# Mutating a minibinder against an archaeal universal stress protein

The surface covered by the binder, a 68-residue minibinder, consisted of an exposed β-strand edge, the helices on either side of it and nearby loops of the target, a universal stress protein from Archaea. All structures and binding effects described here were computed, and none was measured.

Target sequence: MFRRVLVPVKATRGSERAIEVASELACQLAGDVHLVTVDFEGSHDMLTRDMLEKTVGLCRKKGVNATFSILSAKSQEDVTTEIARASDGYDLIVMGHCRYKKIYKFLHYSVAEDLIKKASCPVVVAAADCPEKAAFG

Starting binder sequence: NRRQEEQAFLLVRFLRAKARDGGERFRAEIQFERRDDGDFVTFLTRIPVRFRGLDFEVLARVRRRRER

Computed backbone of the complex, before any changes:
Amino acid sequence: MFRRVLVPVKATRGSERAIEVASELACQLAGDVHLVTVDFEGSHDMLTRDMLEKTVGLCRKKGVNATFSILSAKSQEDVTTEIARASDGYDLIVMGHCRYKKIYKFLHYSVAEDLIKKASCPVVVAAADCPEKAAFG
Amino acid sequence: NRRQEEQAFLLVRFLRAKARDGGERFRAEIQFERRDDGDFVTFLTRIPVRFRGLDFEVLARVRRRRER
């Protein structure tokens, strides 16, 4: 059985959690993992690329067939559109979320709900308990 | 979208079988968030899952005609 898993990532603990979950699911589903990050025009792409390279390497050491790519968006409001476009032909999206009990209900569900409107596959949200400062990013 | 919902439940059922094969307990709890929209009701299905020490939620969105 073959699974194609898309993992949108940022430099957050939520994304680290998503990668852990996606790797375990891929092992159980005999699937492939593709990591994506969405950069704004002029952002610091080099740091994101280095993280993706290291992460893919760690996944491969665990026997997971992993790859990555970098998507571009004109602005932050176009991020979910670019992720949904990249998800065409995928069976599952795994994304991260930092839980901050005081504020998590305002931001994360809008993104996940927007994404499942545009994508044809379900979305897994990998939750992590995060320090309050991470909620500001 | 019924395909998203079917795939979400299929994923959960598959993981349950894998947990049983590994001799571990499996936890998944189906939750619904209902939203009325005229002639339609939209559900956000959330399935909190614990699998192999990992916690995550499986989400799917479906619209259904209002029951009469």
């Amino acid at each position: 059985m073959f699974r194609r898993v898309l993992v949108p990532v940022k430099a957050t603990r939520g994304s680290e959690r998503a990668i852990e979950v996606a790797s375990e699911l891929a092992c159980q589903l005999a699937g492939d993992v593709h990591l994506v990050t969405v950069d704004f025009e002029g952002s610091h792409d080099m740091l994101t690329r280095d993280m993706l390279e290291k992460t893919v390497g760690l996944c491969r050491k665990k026997g997971v067939n992993a790859t990555f790519s970098i998507l571009s968006a004109k602005s932050q409001e176009d991020v979910t559109t670019e992720i949904a476009r990249a998800s065409d032909g995928y069976d599952l999206i795994v994304m991260g979320h930092c839980r901050y009990k005081k504020i998590y209900k305002f931001l994360h569900y809008s993104v996940a709900e927007d994404l499942i409107k545009k994508a044809s596959c379900p979305v897994v949200v990998a939750a992590a308990d995060c320090p309050e400062k991470a909620a500001f990013g | 979208n019924r395909r998203q919902e079917e795939q979400a439940f299929l994923l959960v059922r598959f993981l349950r079988a894998k947990a049983r094969d590994g001799g571990e307990r499996f936890r998944a709890e189906i939750q619904f968030e209902r939203r009325d929209d005229g002639d339609f009701v939209t559900f956000l299905t959330r399935i909190p899952v614990r699998f192999r020490g990992l916690d995550f939620e499986v989400l799917a969105r479906v619209r259904r005609r209002r029951e009469r």

The binder's fourth strand made backbone hydrogen bonds to target V123 and V125. Its first helix lay over a nonpolar patch that included target L25, L29, L92 and P122, while binder R35 and R52 formed salt bridges with target E113 and E24, respectively. Each mutant was built on, and compared with, the best design up to that point, called the template.

## 1. R61N

With R61N, the binder appeared in the model to bind the target much less tightly. Binder R61, on the fourth strand, had rested against target I116 and K117. The shorter asparagine kept I116 but no longer reached K117, and binder L59 picked up target V123. Arginine's long stem can serve as a packing surface, so lost reach may have mattered in this background. The starting design remained the template.

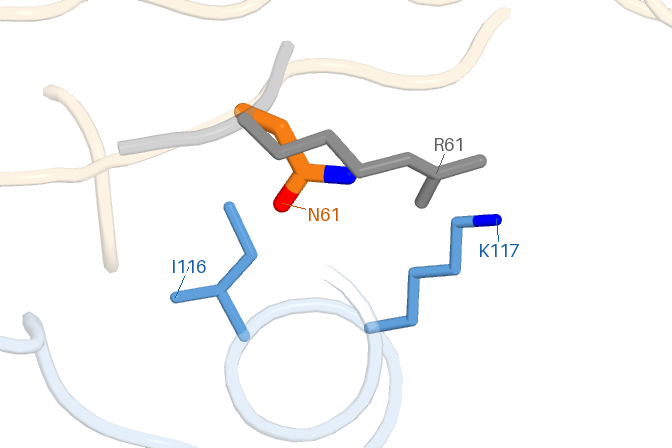
Binder mutation R61N beside target I116 and K117, with the old side chain in gray, the new one in orange and target residues in blue. These views use one predicted model apiece and draw its polar contacts as dashes; the text goes by what most predictions agree on, which may be fewer bonds.

## 2. R46Y and L59E

Once R46Y and L59E were introduced, binding was expected to decrease sharply. Binder R46, on the third strand, had touched target Y109, while binder L59 had packed against target V125 and hydrogen-bonded through its backbone to V123. The mutant could not be placed reliably. A charge against nonpolar V125 is a plausible cause, but neither mutation was tested alone, and both were dropped.

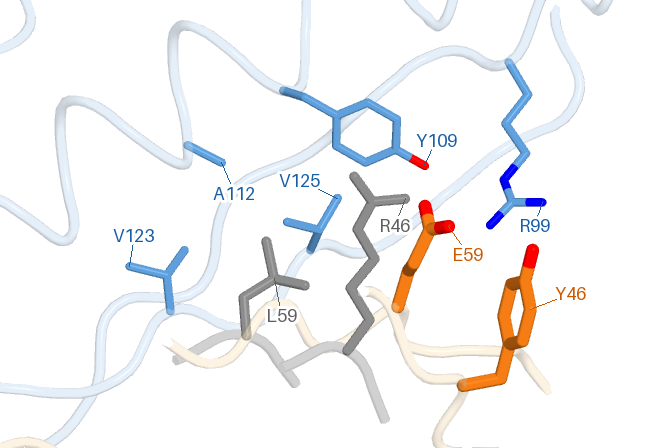
L59E and R46Y, laid onto the template's pose, near target Y109, V123 and V125.

## 3. L54I

For L54I, the predicted verdict on binding was strongly unfavorable. Binder L54, on the fourth strand, had leaned on V21 and E24 of a target helix, and the mutant had no dependable binding position. Isoleucine is about as hydrophobic as leucine but branches nearer the backbone, which suggests that shape mattered here. Leucine stayed.

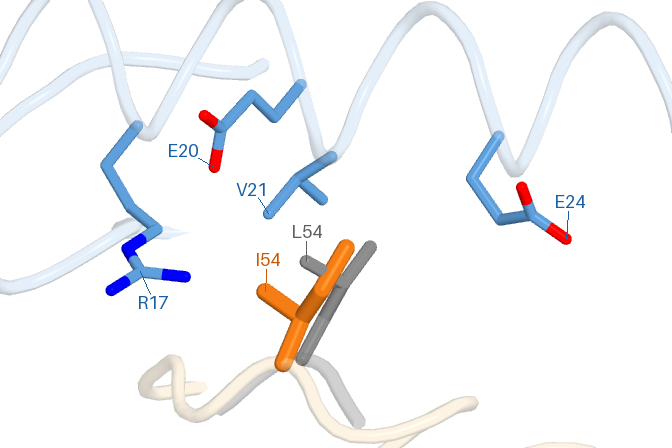
L54I beside target R17, E20, V21 and E24.

## 4. L11F and L59H

With L11F and L59H together, predicted affinity fell steeply. Binder L11, on the first helix, had contacted target L29 and L92, but the binder shifted and F11 found no consistent partner. H59 kept the backbone bond to target V123 and touched I116 and V125. Elsewhere, the binder lost packing on target M1 and E113, and its R61 left I116. Either larger side chain might have displaced the binder, and the pair was discarded.

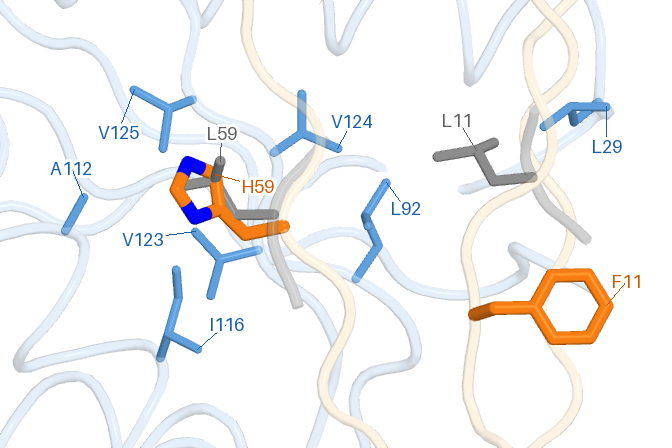
L59H and L11F with target L29, L92, I116, V123 and V125.

## 5. F51I

Against the template, F51I likely lost on predicted binding, and by a wide margin. Binder F51, on the third strand, had lain across target E24 and Q28. With isoleucine, no trustworthy pose emerged. A flat ring can cover the carbon stems of such polar residues, which a smaller, branched side chain may do poorly. Phenylalanine was retained.

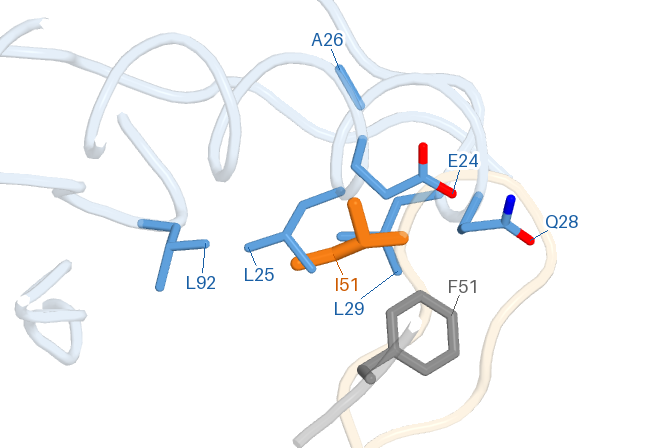
F51I, laid onto the template's pose, near target E24, L25, Q28 and L29.

## 6. F51L and L54Q

With F51L and L54Q, the modelled binder appeared to hold the target far less tightly. It changed position, and L51 made no lasting contact in place of the ring's packing on target E24 and Q28. Binder Q54 hydrogen-bonded to target R17 instead of packing on V21 and E24. The new bond apparently could not replace the lost nonpolar cover, although the effects of the two mutations could not be separated. Neither was kept.

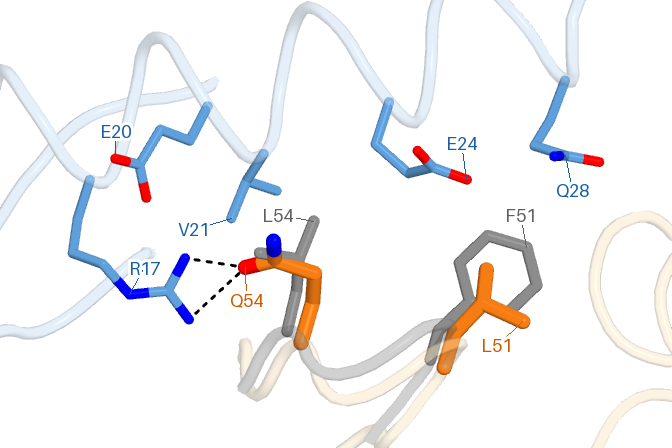
L54Q and F51L with target R17, V21, E24 and Q28.

## 7. F14A

Once F14A was made, binding was expected to increase. Binder F14, on the first helix, had contacted target M1, Q28 and L29, whereas alanine only grazed L29. Its neighbors gained, however: binder L10 met target F2, binder L15 met L29, and binder K18 hydrogen-bonded to the backbone of Q28. Removing the rigid ring may have let the helix settle more comfortably. This mutant became the template.

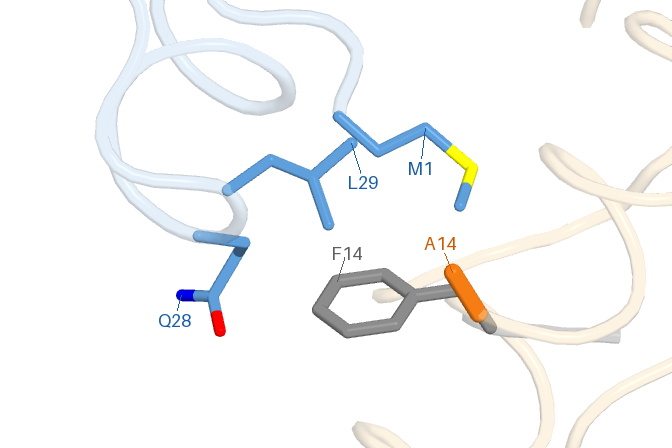
F14A beside target M1, Q28 and L29.

## 8. L11F

For L11F alone, the computed binding verdict was neutral. In the new template, binder L11 touched target F2 and L92, and phenylalanine extended this to L25, L29 and V124. Binder Q4 and A8 gained target P122 and binder F51 gained L25, while binder R52 lost its packing on E24. The patch seemed able to accept a ring without rewarding it, so leucine stayed.

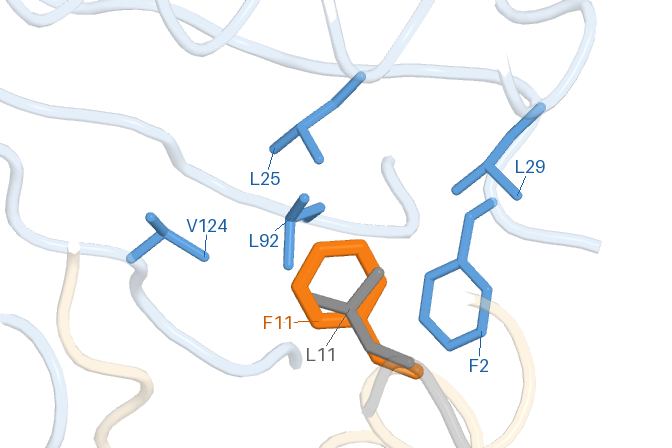
L11F among target F2, L25, L29, L92 and V124.

## 9. L15F and K18Q

For the mutant carrying L15F and K18Q, predicted affinity dropped heavily. Both sites lay on the binder's first helix. F15 kept leucine's contact with target L25 but lost L29, while Q18 preserved the backbone bond to target Q28 and also packed against it. Binder F51 and R52 lost packing on the same target helix. The bulkier ring may have pried these surfaces apart, though the loss of lysine could also have contributed. The template was unchanged.

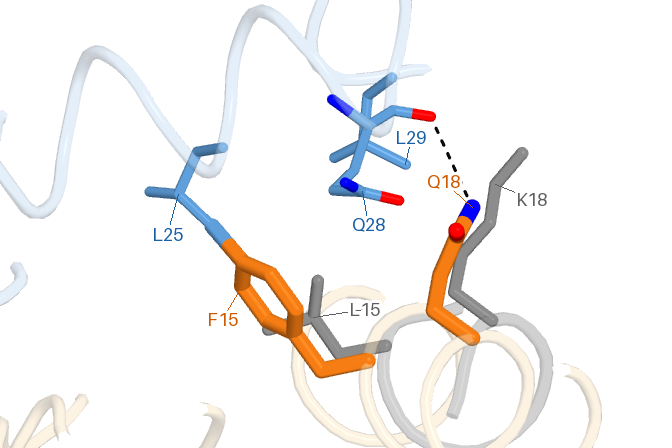
L15F and K18Q facing target L25, Q28 and L29.

## 10. L59I

Against the template, L59I likely tied on predicted binding. Like leucine, binder I59 packed on target I116 and V125 and kept the backbone bond to V123. Elsewhere, binder Q4 gained target P122 and binder L10 lost M1. Isoleucine suits β-strands, and this nonpolar site seemed to accept either shape. The mutation was not adopted.

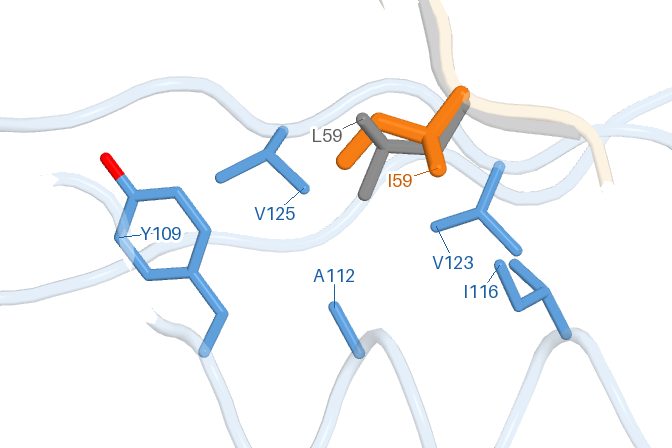
L59I beside target I116, V123 and V125.

## 11. L54F and A60K

With L54F and A60K, the binder was predicted to bind much less tightly. Binder F54 kept leucine's contacts with target E20, V21 and E24 and added R17. Farther along the strand, K60 only brushed target I116, as alanine had, and binder L10 lost target M1. These contacts did not explain so large a decline, though a preference for leucine at 54 would fit the earlier mutants. Both mutations were dropped.

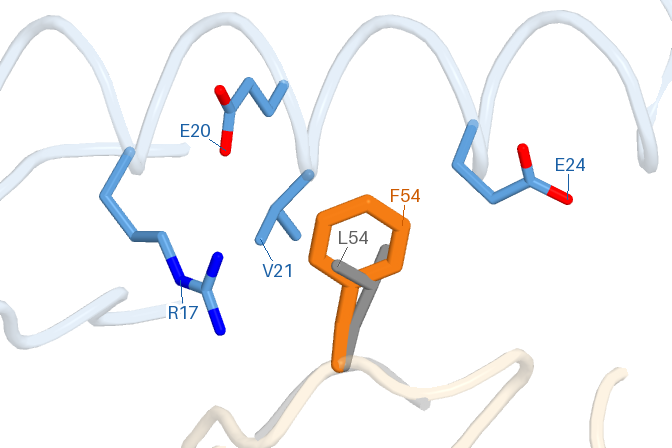
L54F beside target R17, E20, V21 and E24.

## 12. L11F and R61N

Once L11F and R61N were combined, binding was expected to stay about level. Binder F11 again spread to target L25, L29 and V124, and binder N61 again lost target K117. Yet the penalty seen in mutant 1 did not recur. F11, A14 or both may have compensated, so the value of arginine at 61 seemed to depend on context. The template stood.

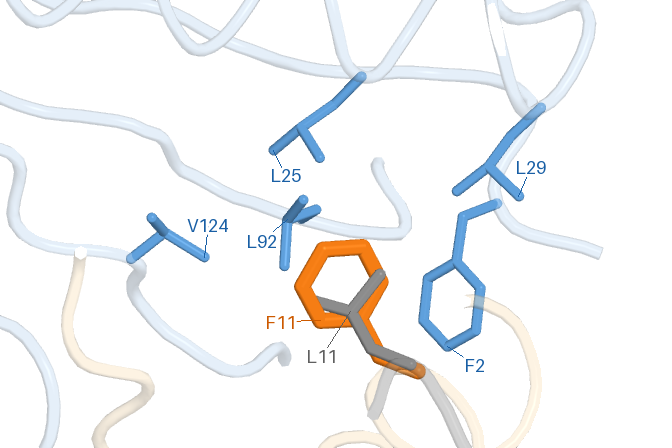
L11F with target F2, L25, L29, L92 and V124.

## 13. Q7L and E57M

For Q7L with E57M, the predicted binding verdict was favorable. On the first helix, binder L7 kept glutamine's contacts with target F2 and P122 and added D91, while binder R3 gained a salt bridge to D91 and a hydrogen bond to the Y90 backbone. On the fourth strand, M57 lost glutamate's contact with target Y109 but kept the backbone bond to V125. Binder Q4 lost its bond to target C121, and binder L44 left E113. Leucine plausibly suited its nonpolar neighbors, and removing a charge beside the paired strands may have helped, but neither effect was isolated. Both mutations entered the template.

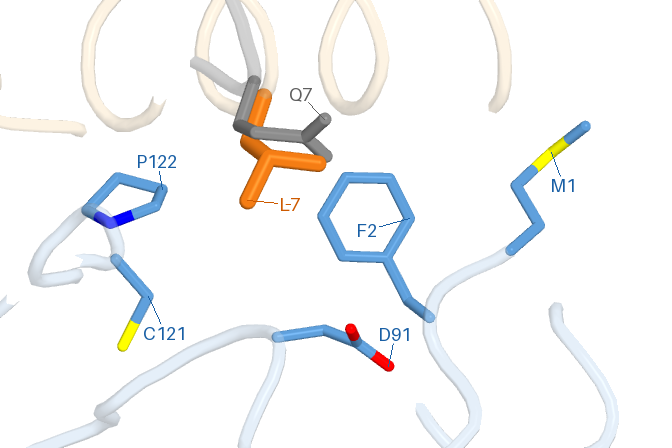
Q7L near target F2, D91 and P122.

## 14. L11M

For L11M, predicted affinity stayed about level. Binder M11 kept leucine's contacts with target F2 and L92 and also reached L29. As with phenylalanine in mutant 8, extra reach brought no evident benefit, suggesting that leucine already covered the patch adequately. Leucine was kept.

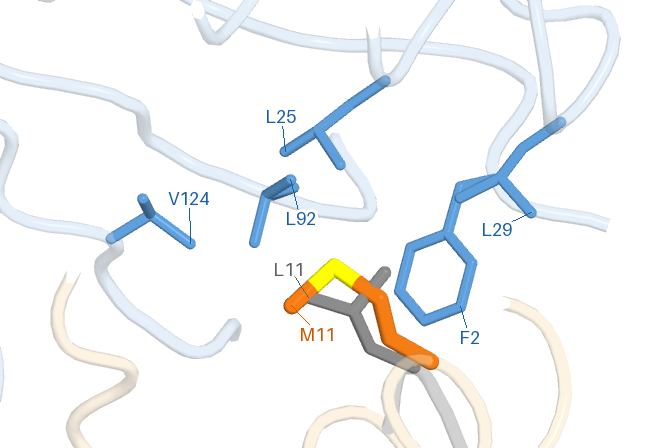
L11M among target F2, L25, L29, L92 and V124.

## 15. A14M

Against the template, A14M likely tied on modelled binding. Where binder A14 had scarcely met target L29, methionine packed on both F2 and L29. A flexible chain may have fitted where the original ring was awkward, but it offered no clear advantage, and alanine remained.

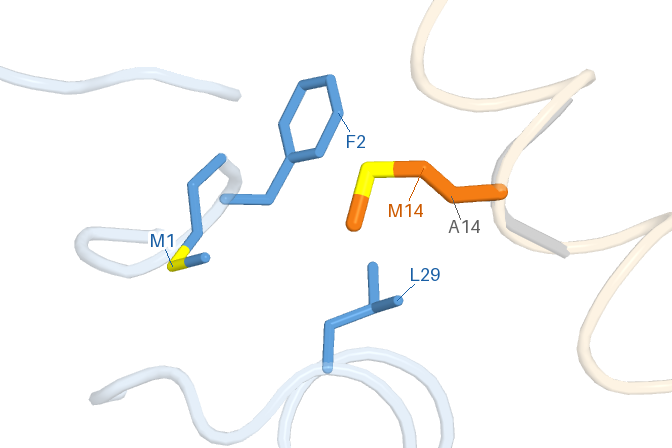
A14M beside target M1, F2 and L29.

## 16. K18I and M57D

With K18I and M57D, the binder appeared far more weakly bound in the model. Binder I18 touched target Q28, but its side chain could not donate lysine's hydrogen bond. Binder D57 kept the backbone bond to target V125 and added packing and a hydrogen bond with Y109. Binder R46 lost its salt bridge to target E113, and binder L7 and L15 lost D91 and L29, respectively. The missing lysine bond, the charge at 57 or both could have been responsible. Neither mutation was kept.

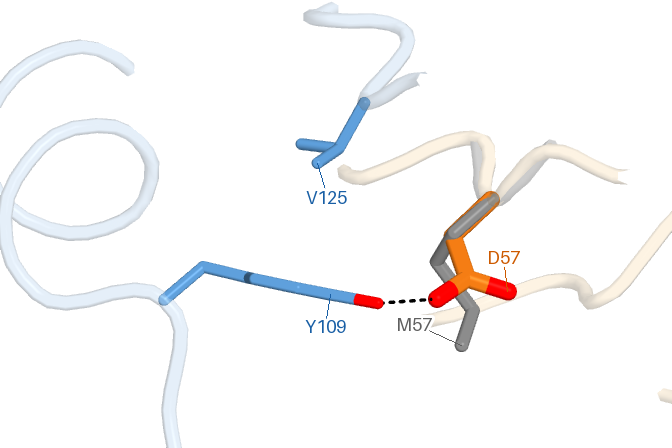
M57D beside target Y109 and V125.

## The best design

Mutant 13, carrying Q7L, F14A and E57M, was the best overall. It was predicted to bind better than the starting design, with a confidently modelled interface.

Final binder sequence: NRRQEELAFLLVRALRAKARDGGERFRAEIQFERRDDGDFVTFLTRIPVRFRGLDFMVLARVRRRRER

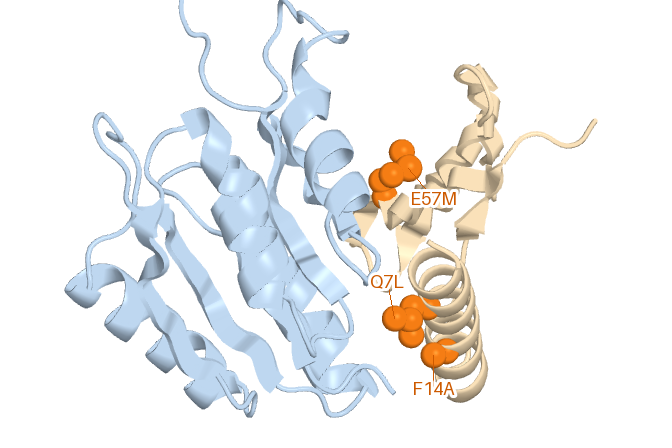
The final complex, with the target in pale blue, the binder in pale orange and side chains that differ from the start as orange spheres.

## What the target wanted

The predictions favored a binder strand paired with target V123 and V125 through the backbones of positions 59 and 57. Leucine or isoleucine suited 59, while glutamate and histidine there appeared only in poorly performing double mutants. Methionine at 57 was favored together with leucine at 7.

Along the first helix, the predictions favored nonpolar side chains at 7, 11 and 15, facing target F2, L25, L29, L92 and P122. Position 11 tolerated leucine, methionine or, once alanine occupied 14, phenylalanine. Position 14 did better with alanine than with phenylalanine, and also accepted methionine. Binder K18 bonded to the target Q28 backbone, and arginines at 3, 35, 46 and 52 paired with target D91, E113 and E24. R61 was the safer choice against target I116 and K117, though not always necessary.

Against the target helix bearing V21, E24 and Q28, the predictions favored F51 and L54, since every mutant that replaced either fared much worse. They argued against even conservative swaps at those two positions and, less certainly, against a ring at 15 or an acidic side chain at 57 or 59.